Mutating a nanobody against a jacalin-type lectin domain

The target was a jacalin-type lectin domain-containing protein from Lotharella globosa.

Target sequence: MFCPNLLDVAVTGTHVERHDLGSITGRDFRDLYCMWTYNTEIEFDGDLVGLATGFTTAYSPGNCVEDVSQVTSASFASELRFAGSLMENGTAKDFTSPLEYIGKVDELGDISGGKFIFTEGALGSLLVDGVYGGNGTYEGEIAIDDVFVV

Starting nanobody, numbered sequentially along the chain: QVQLVESGGGLVQAGGSLRLSCAVSGRTLDVGAVGWFRQAPGKEREFVATIRWFFGATLYADSVKGRFTISRDTAKNMVFLQMNSLKIEDTALYYCAVAETVTKDFNTDPSDYDYWGQGTQVTVSS

Modelled complex:
């Protein structure tokens, strides 16, 4: 865990996530779960404005089904790179950072336990709510190290 | 941009079955959900069923629950509406539609949908 010596900034906003089913692959793991991999984009608005891109690994119970639409629950982890700005008092501070996105999806497609976790360039975690592959909100605190400002 | 083409409509007797198809083309990364709506003459367009494009969660109008099933084939970029136990009141022009974004309350209002097909007619006779 990073030291809290950096100034934290409270942030709130919205996100739109897009997961590319054209890139999806599934692989059975020991008859326990299916490991799905696919490309992911997340668009941020609000106090953070920018785009995060990368890929998601998701785990669903049981062996892989032929059609992912038959999946009724999953846990996921996305490895992304954010590029954009922190908007503070009408000014923008541009930065890039790795971004981890973790959570679970229920049978309705709702996110539970969702977090955006910044681990370099920016530090902190944001609570994430919303619909997987859809709209949502984020809120929490982050700190930006001036050494990593672009 | 996303484009939609419905097919599979026709004339069917009450109690019969029909399967509608919707071909989805264009940039499918922009597809959040696909819905079916219907419009009878002199009435407003009404929600029938919707499916979220990724993990496939569904919602149905109360009037069709248990009789209609929405599904999708992501490899073929197709959405289907299987309609069983058809009634005379199911007669309508059926539209498929795409919403680019989805919310926690399923997209059940026509205004939530960004792209629309031309519709396919379903006629149920006694």
């Amino acid at each position: 865990m990073f030291c809290p010596n950096l100034l934290d900034v409270a942030v709130t906003g919205t996100h739109v996530e897009r997961h590319d089913l054209g890139s999806i692959t599934g692989r059975d793991f020991r008859d326990l779960y299916c490991m799905w991999t696919y490309n992911t984009e997340i668009e941020f608005d609000g106090d953070l404005v920018g785009l995060a891109t990368g890929f998601t690994t998701a785990y669903s119970p049981g062996n892989c089904v032929e059609d992912v639409s038959q999946v009724t629950s999953a846990s996921f982890a996305s490895e992304l790179r954010f590029a954009g700005s922190l908007m503070e008092n009408g000014t923008a501070k541009d930065f890039t950072s790795p971004l981890e996105y973790i959570g679970k999806v229920d049978e309705l497609g709702d996110i539970s336990g969702g977090k955006f976790i910044f681990t370099e360039g920016a530090l902190g975690s944001l609570l994430v709510d919303g619909v997987y592959g859809g709209n949502g909100t984020y809120e929490g605190e982050i700190a930006i190290d001036d050494v990593f400002v672009v | 941009q996303v484009q939609l083409v419905e097919s599979g409509g026709g004339l069917v007797q009450a109690g019969g079955s029909l399967r509608l198809s919707c071909a989805v083309s264009g940039r499918t990364l922009d597809v959040g959900a696909v819905g079916w709506f219907r419009q009878a003459p002199g009435k407003e367009r009404e929600f029938v069923a919707t499916i979220r494009w990724f993990f496939g969660a569904t919602l149905y109008a109360d009037s069709v629950k248990g009789r209609f099933t929405i599904s999708r084939d992501t490899a073929k970029n197709m959405v289907f509406l299987q309609m069983n136990s058809l009634k005379i009141e199911d007669t309508a022009l059926y539209y498929c539609a795409v919403a680019e974004t989805v919310t926690k309350d399923f997209n059940t209002d026509p205004s939530d949908y960004d792209y629309w097909g031309q519709g396919t007619q379903v006629t149920v006779s006694s």

All structures and effects described here were computed, and none was measured in an experiment.

Step 1 changed F to M at position 54, in the binder's CDR2, where the ring lay against target H19, L21, I24, Y38 and Y132. The mutation was predicted to impair binding, and the parent sequence was kept. The variant could not be placed reliably, but a flexible methionine may have filled this largely hydrophobic site less firmly.

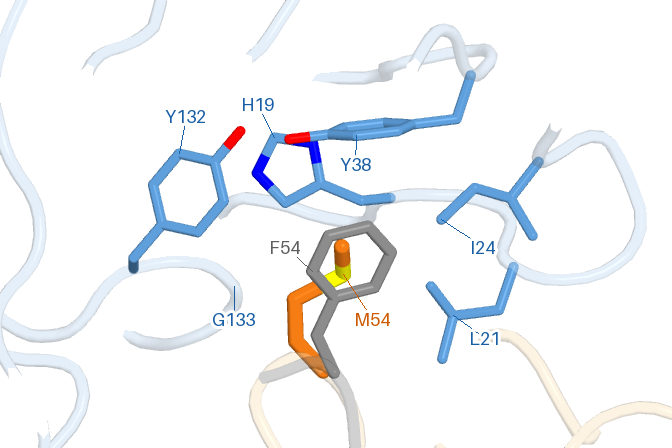
F to M at position 54, with the old side chain gray, the new one orange and target residues, including H19, L21, I24, Y38 and Y132, blue. The close-ups each come from a single predicted structure, whose polar contacts are dashed; a bond that most other predictions lack is treated as absent in the text.

Step 2 changed R to L at position 52 in CDR2. The arginine formed a salt bridge with target D110, hydrogen-bonded to the backbone of L108 and touched V131. The modelled interaction got weaker, and the mutation was dropped. No dependable structure emerged, although leucine's inability to make either polar bond was a likely cause.

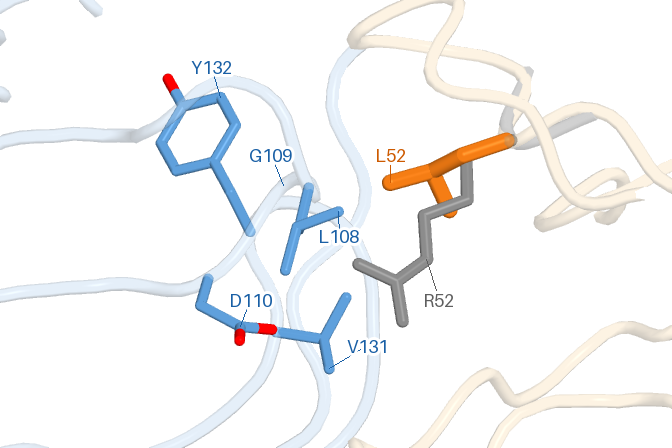
R to L at position 52, overlaid on the parent's pose near target L108, D110 and V131.

Step 3 tried R to M at position 52, again replacing the partner of target L108, D110 and V131. The calculation strongly disfavored it, so R52 stayed. The new contacts were uncertain, but a long, flexible chain apparently could not stand in for the charged group.

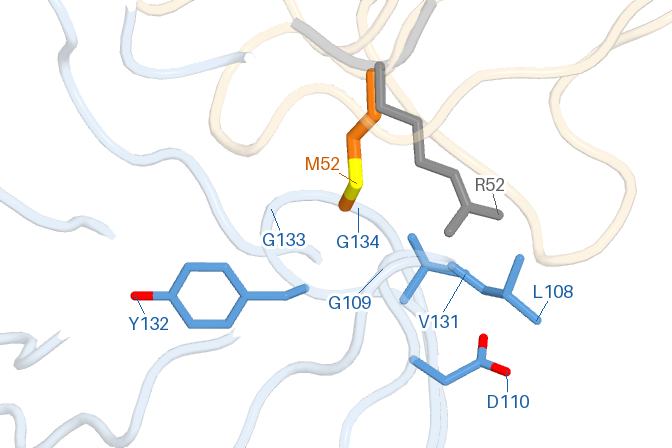
R to M at position 52, with target L108, D110, V131 and Y132.

Step 4 made R to I at position 52, at the same salt bridge to target D110. Binding was predicted to suffer greatly, and the parent sequence stood. This variant also lacked a trustworthy pose. Branched hydrophobic bulk seemed a poor match for a carboxylate and a backbone carbonyl.

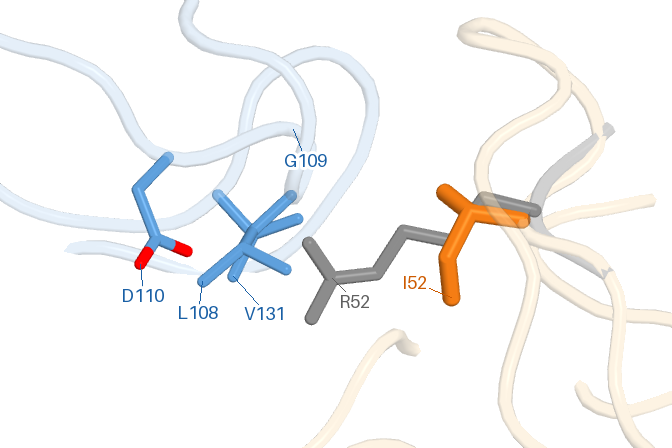
R to I at position 52, overlaid on the parent's pose beside target L108, G109, D110 and V131.

Step 5 changed F to N at position 55 in CDR2, whose ring sat among target V71, A74, V105 and Y132. The modelled interaction was essentially unchanged, and the mutation was not adopted. N55 touched target G109 instead. Binder V102 gained a backbone hydrogen bond to target N135, while binder W53 lost contact with target L21. The new contacts may have offset the lost packing, suggesting that the ring was not essential.

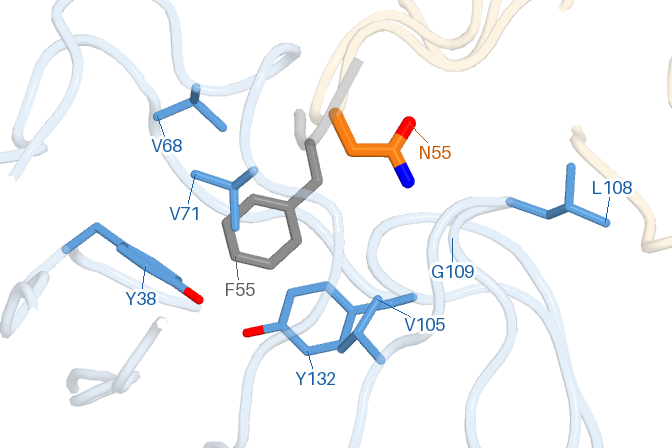
F to N at position 55, with target V71, V105, G109 and Y132.

Step 6 changed A to T at position 57, a CDR2 residue resting against target L108. The calculation disfavored the change, and alanine was retained. With no reliable placement, crowding by the larger, branched threonine was only a possible explanation.

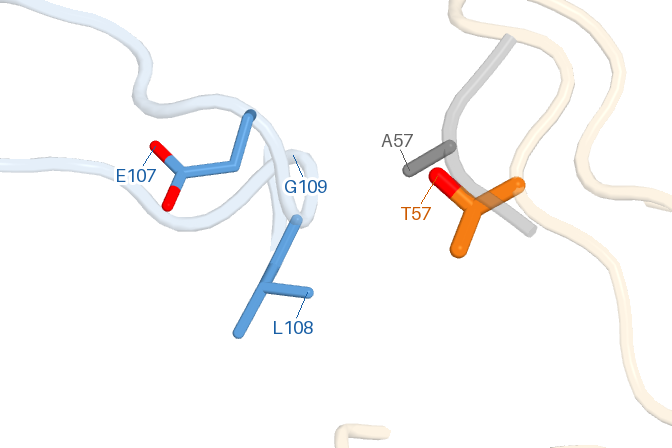
A to T at position 57, with target E107, L108 and G109.

Step 7 introduced F to R at position 54, removing the ring that met target H19, L21, I24, Y38 and Y132. The modelled interaction weakened, so the parent sequence was unchanged. The geometry was unresolved, but burying a charge among mostly nonpolar side chains was probably costly.

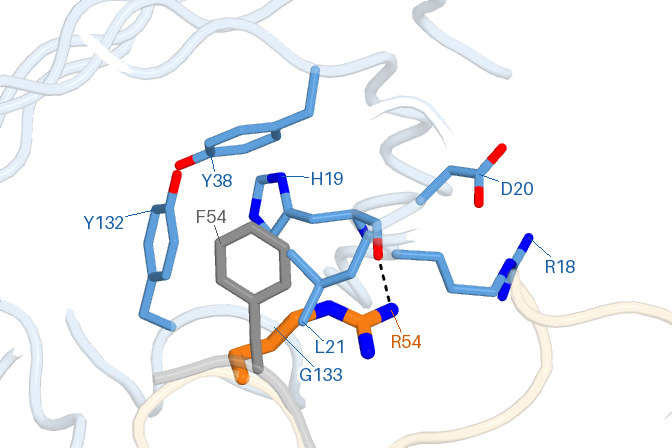
F to R at position 54, with target H19, D20, L21, Y38 and Y132.

Step 8 tested R to Y at position 52, where arginine bonded to target D110 and the L108 backbone. This was predicted to impair binding severely and was discarded. No credible pose was obtained. Tyrosine can donate a hydrogen bond but is neutral, like leucine, methionine and isoleucine, which pointed to a need for arginine's charged tip.

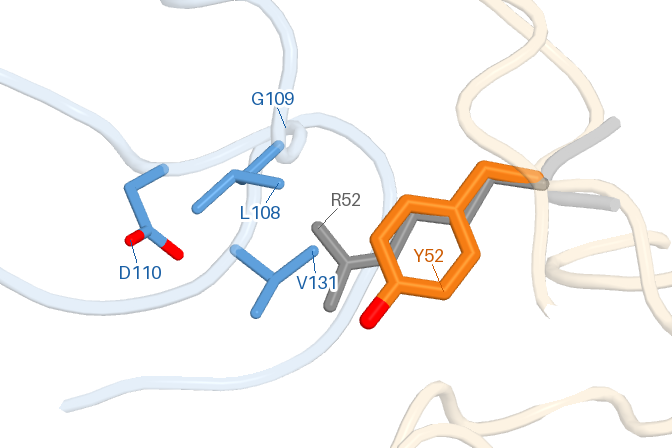
R to Y at position 52, with target L108, G109, D110 and V131.

Step 9 changed A to D at position 57, the methyl group next to target L108. Predicted binding was impaired, and A57 remained. The variant's contacts could not be established. Aspartate may have been repelled by nearby target E107 or, like threonine, been too large and polar for this spot.

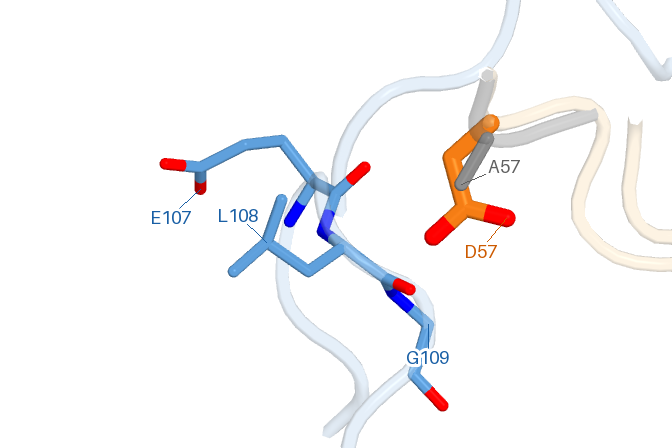
A to D at position 57, overlaid on the parent's pose near target E107, L108 and G109.

Step 10 changed F to K at position 55, within the patch formed by target V71, A74, V105 and Y132. It was disfavored by the calculation and set aside. The model gave no firm placement. Since neutral asparagine had been tolerated, lysine's charge or length seemed a likelier cause than loss of the ring.

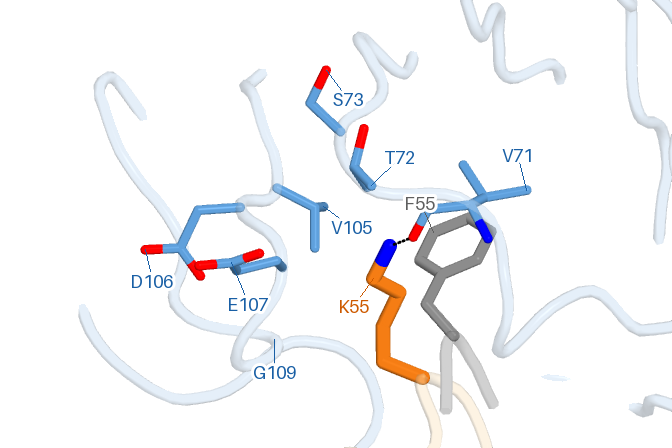
F to K at position 55, with target V71, V105, D106 and E107.

Step 11 changed V to A at position 102 in CDR3. The valine touched target V131 and G134, and its backbone hydrogen-bonded to that of N135. The mutation was predicted to improve binding and entered the parent sequence. A102 kept the backbone bond and gave up the packing, while binder T101 gained contact with target G134. A smaller side chain may have let the loop settle more comfortably against the target strand.

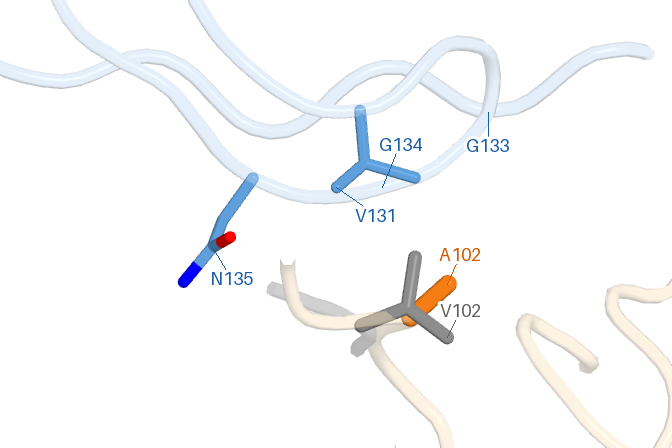
V to A at position 102, with target V131, G133, G134 and N135.

Step 12 changed A to M at position 102, where alanine made only the backbone bond to target N135. The modelled interaction became weaker, and A102 was kept. Methionine preserved that bond and added contacts with target V131, G133 and G134. These gains did not explain the result, though bulk so close to the target backbone may have strained the fit.

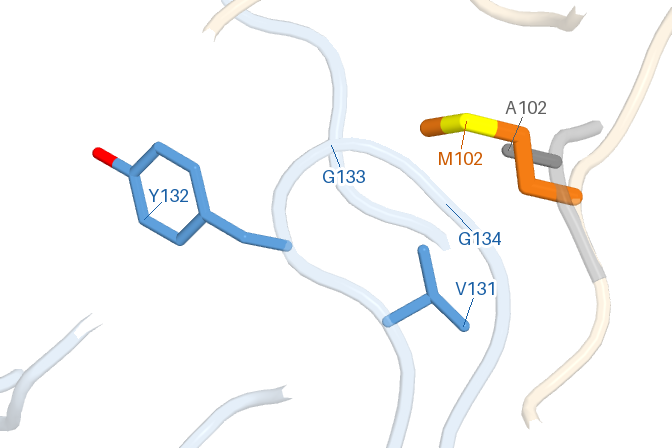
A to M at position 102, with target V131, Y132, G133 and G134.

Step 13 tried A to Y at position 102, again at the backbone pairing with target N135. The calculation disfavored it, leaving the parent sequence as it was. Tyrosine kept the pairing, lay against target V131, G133 and G134, and hydrogen-bonded to the Y132 backbone. Binder T101 traded its contact with target G134 for a hydrogen bond to the N135 backbone, and binder K104 reached target G130. However, binder R52 lost its salt bridge to target D110, so making room for the ring may have cost more than it returned.

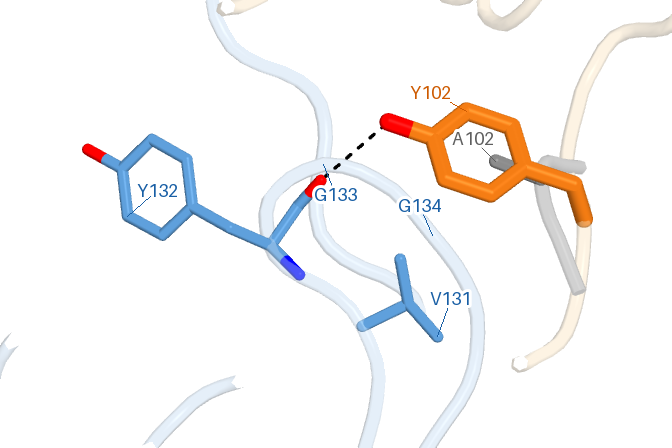
A to Y at position 102, with target V131, Y132, G133 and G134.

Step 14 changed W to Q at position 53 in CDR2, where tryptophan touched only target L21. The modelled interaction got much stronger, and Q53 joined A102 in the parent sequence. Glutamine still touched L21, and binder F106 gained contact with target L108. In the binder's framework, T74 gained a hydrogen bond to target D67, R72 lost its salt bridge to that residue, and D73 came close to its like charge. These mixed changes did not fully explain so large a gain. Removing the bulky indole may have let the whole nanobody seat better.

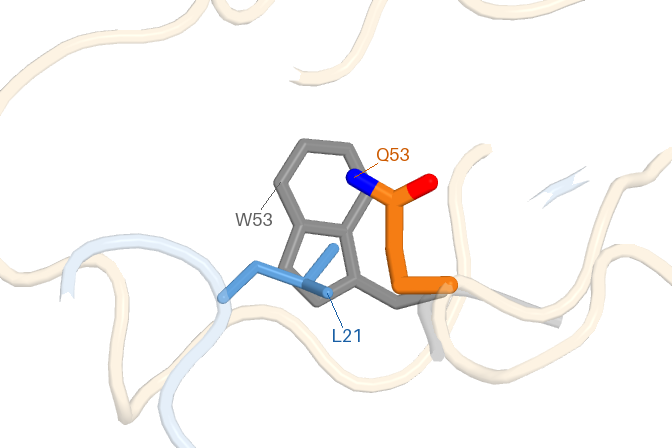
W to Q at position 53, with target L21.

Step 15 made A to M at position 102 in this new parent sequence, where alanine still paired with the backbone of target N135. A large loss of binding was predicted, and the mutation was rejected. M102 held the pairing and touched target V131, G133 and G134. Binder I51 reached target S69, and binder F55 reached target W36 and A58. Binder D73 moved away from target D67, but binder T74 lost its side-chain and backbone hydrogen bonds to that residue. Bulk in CDR3 may have shifted the nanobody enough to break these framework bonds.

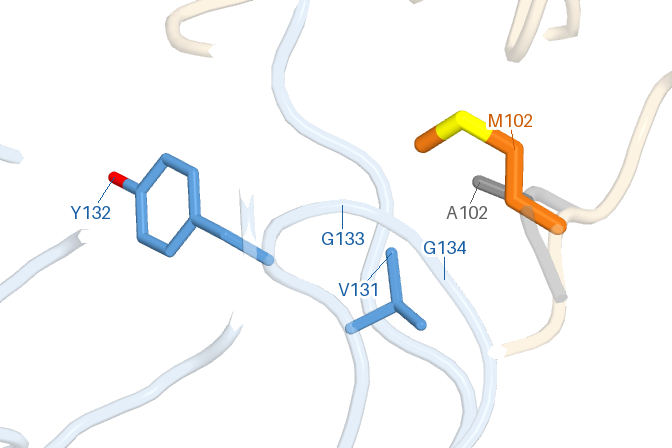
A to M at position 102, shown beside target V131, Y132, G133 and G134.

Step 16 changed F to I at position 54, whose ring still contacted target H19, L21, I24, Y38 and Y132. The calculation favored the mutation, and it was carried forward. I54 kept target H19, I24 and Y38, left L21 and Y132, and gained V68. Binder R72 added a backbone hydrogen bond to target S69, while binder T74 lost contact with target L21. Compact, branched isoleucine probably suited the site better than the ring, flexible methionine or charged arginine, although the latter two had been tested in an earlier parent sequence.

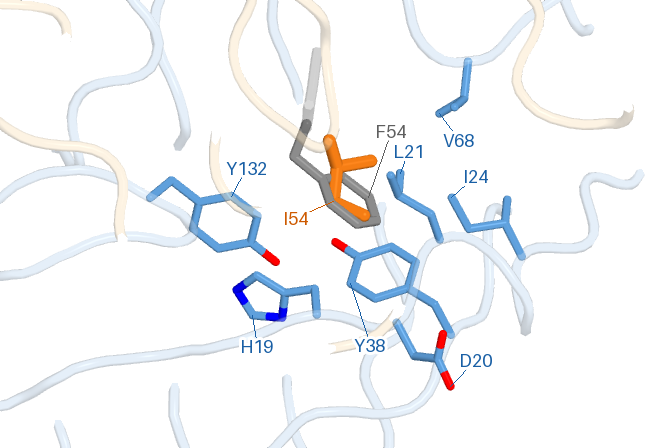
F to I at position 54, with target H19, L21, I24, Y38, V68 and Y132.

The best design combined W to Q at position 53, F to I at position 54 and V to A at position 102. Its interface was modelled with confidence, and it was predicted to bind far better than the starting nanobody.

Final sequence: QVQLVESGGGLVQAGGSLRLSCAVSGRTLDVGAVGWFRQAPGKEREFVATIRQIFGATLYADSVKGRFTISRDTAKNMVFLQMNSLKIEDTALYYCAVAETATKDFNTDPSDYDYWGQGTQVTVSS

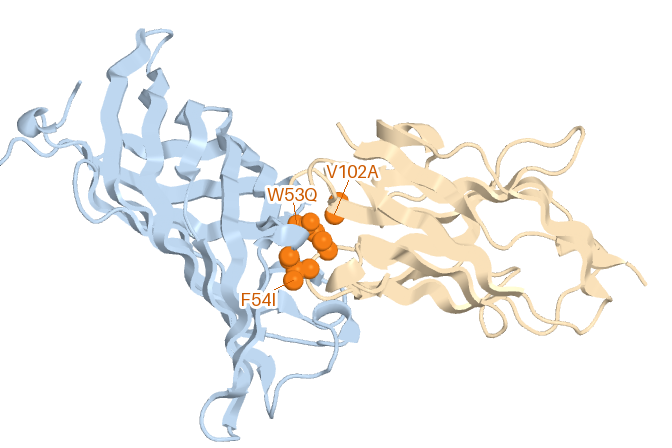
The whole final complex, with the target pale blue, the binder pale orange and the side chains that differ from the start as orange spheres.

Overall, the predictions favored a binder that met this target through CDR2, supported by backbone pairing in CDR3. In CDR2 they favored arginine at position 52 for target D110 and the L108 backbone, glutamine over tryptophan at 53 beside target L21, a branched hydrophobic residue at 54 among target H19, I24, Y38 and V68, and alanine at 57 against target L108. Position 55 accepted phenylalanine or asparagine. In CDR3, a small residue at 102 did best, keeping just the backbone bond to target N135. Binder T28 and L29 near target D20, and binder R72 and T74 along target D67 to S69, also formed part of the modelled interface but were never mutated.

The predictions disfavored neutral replacements at 52, methionine or arginine at 54, lysine at 55, threonine or aspartate at 57, and large side chains at 102, even when those added contacts.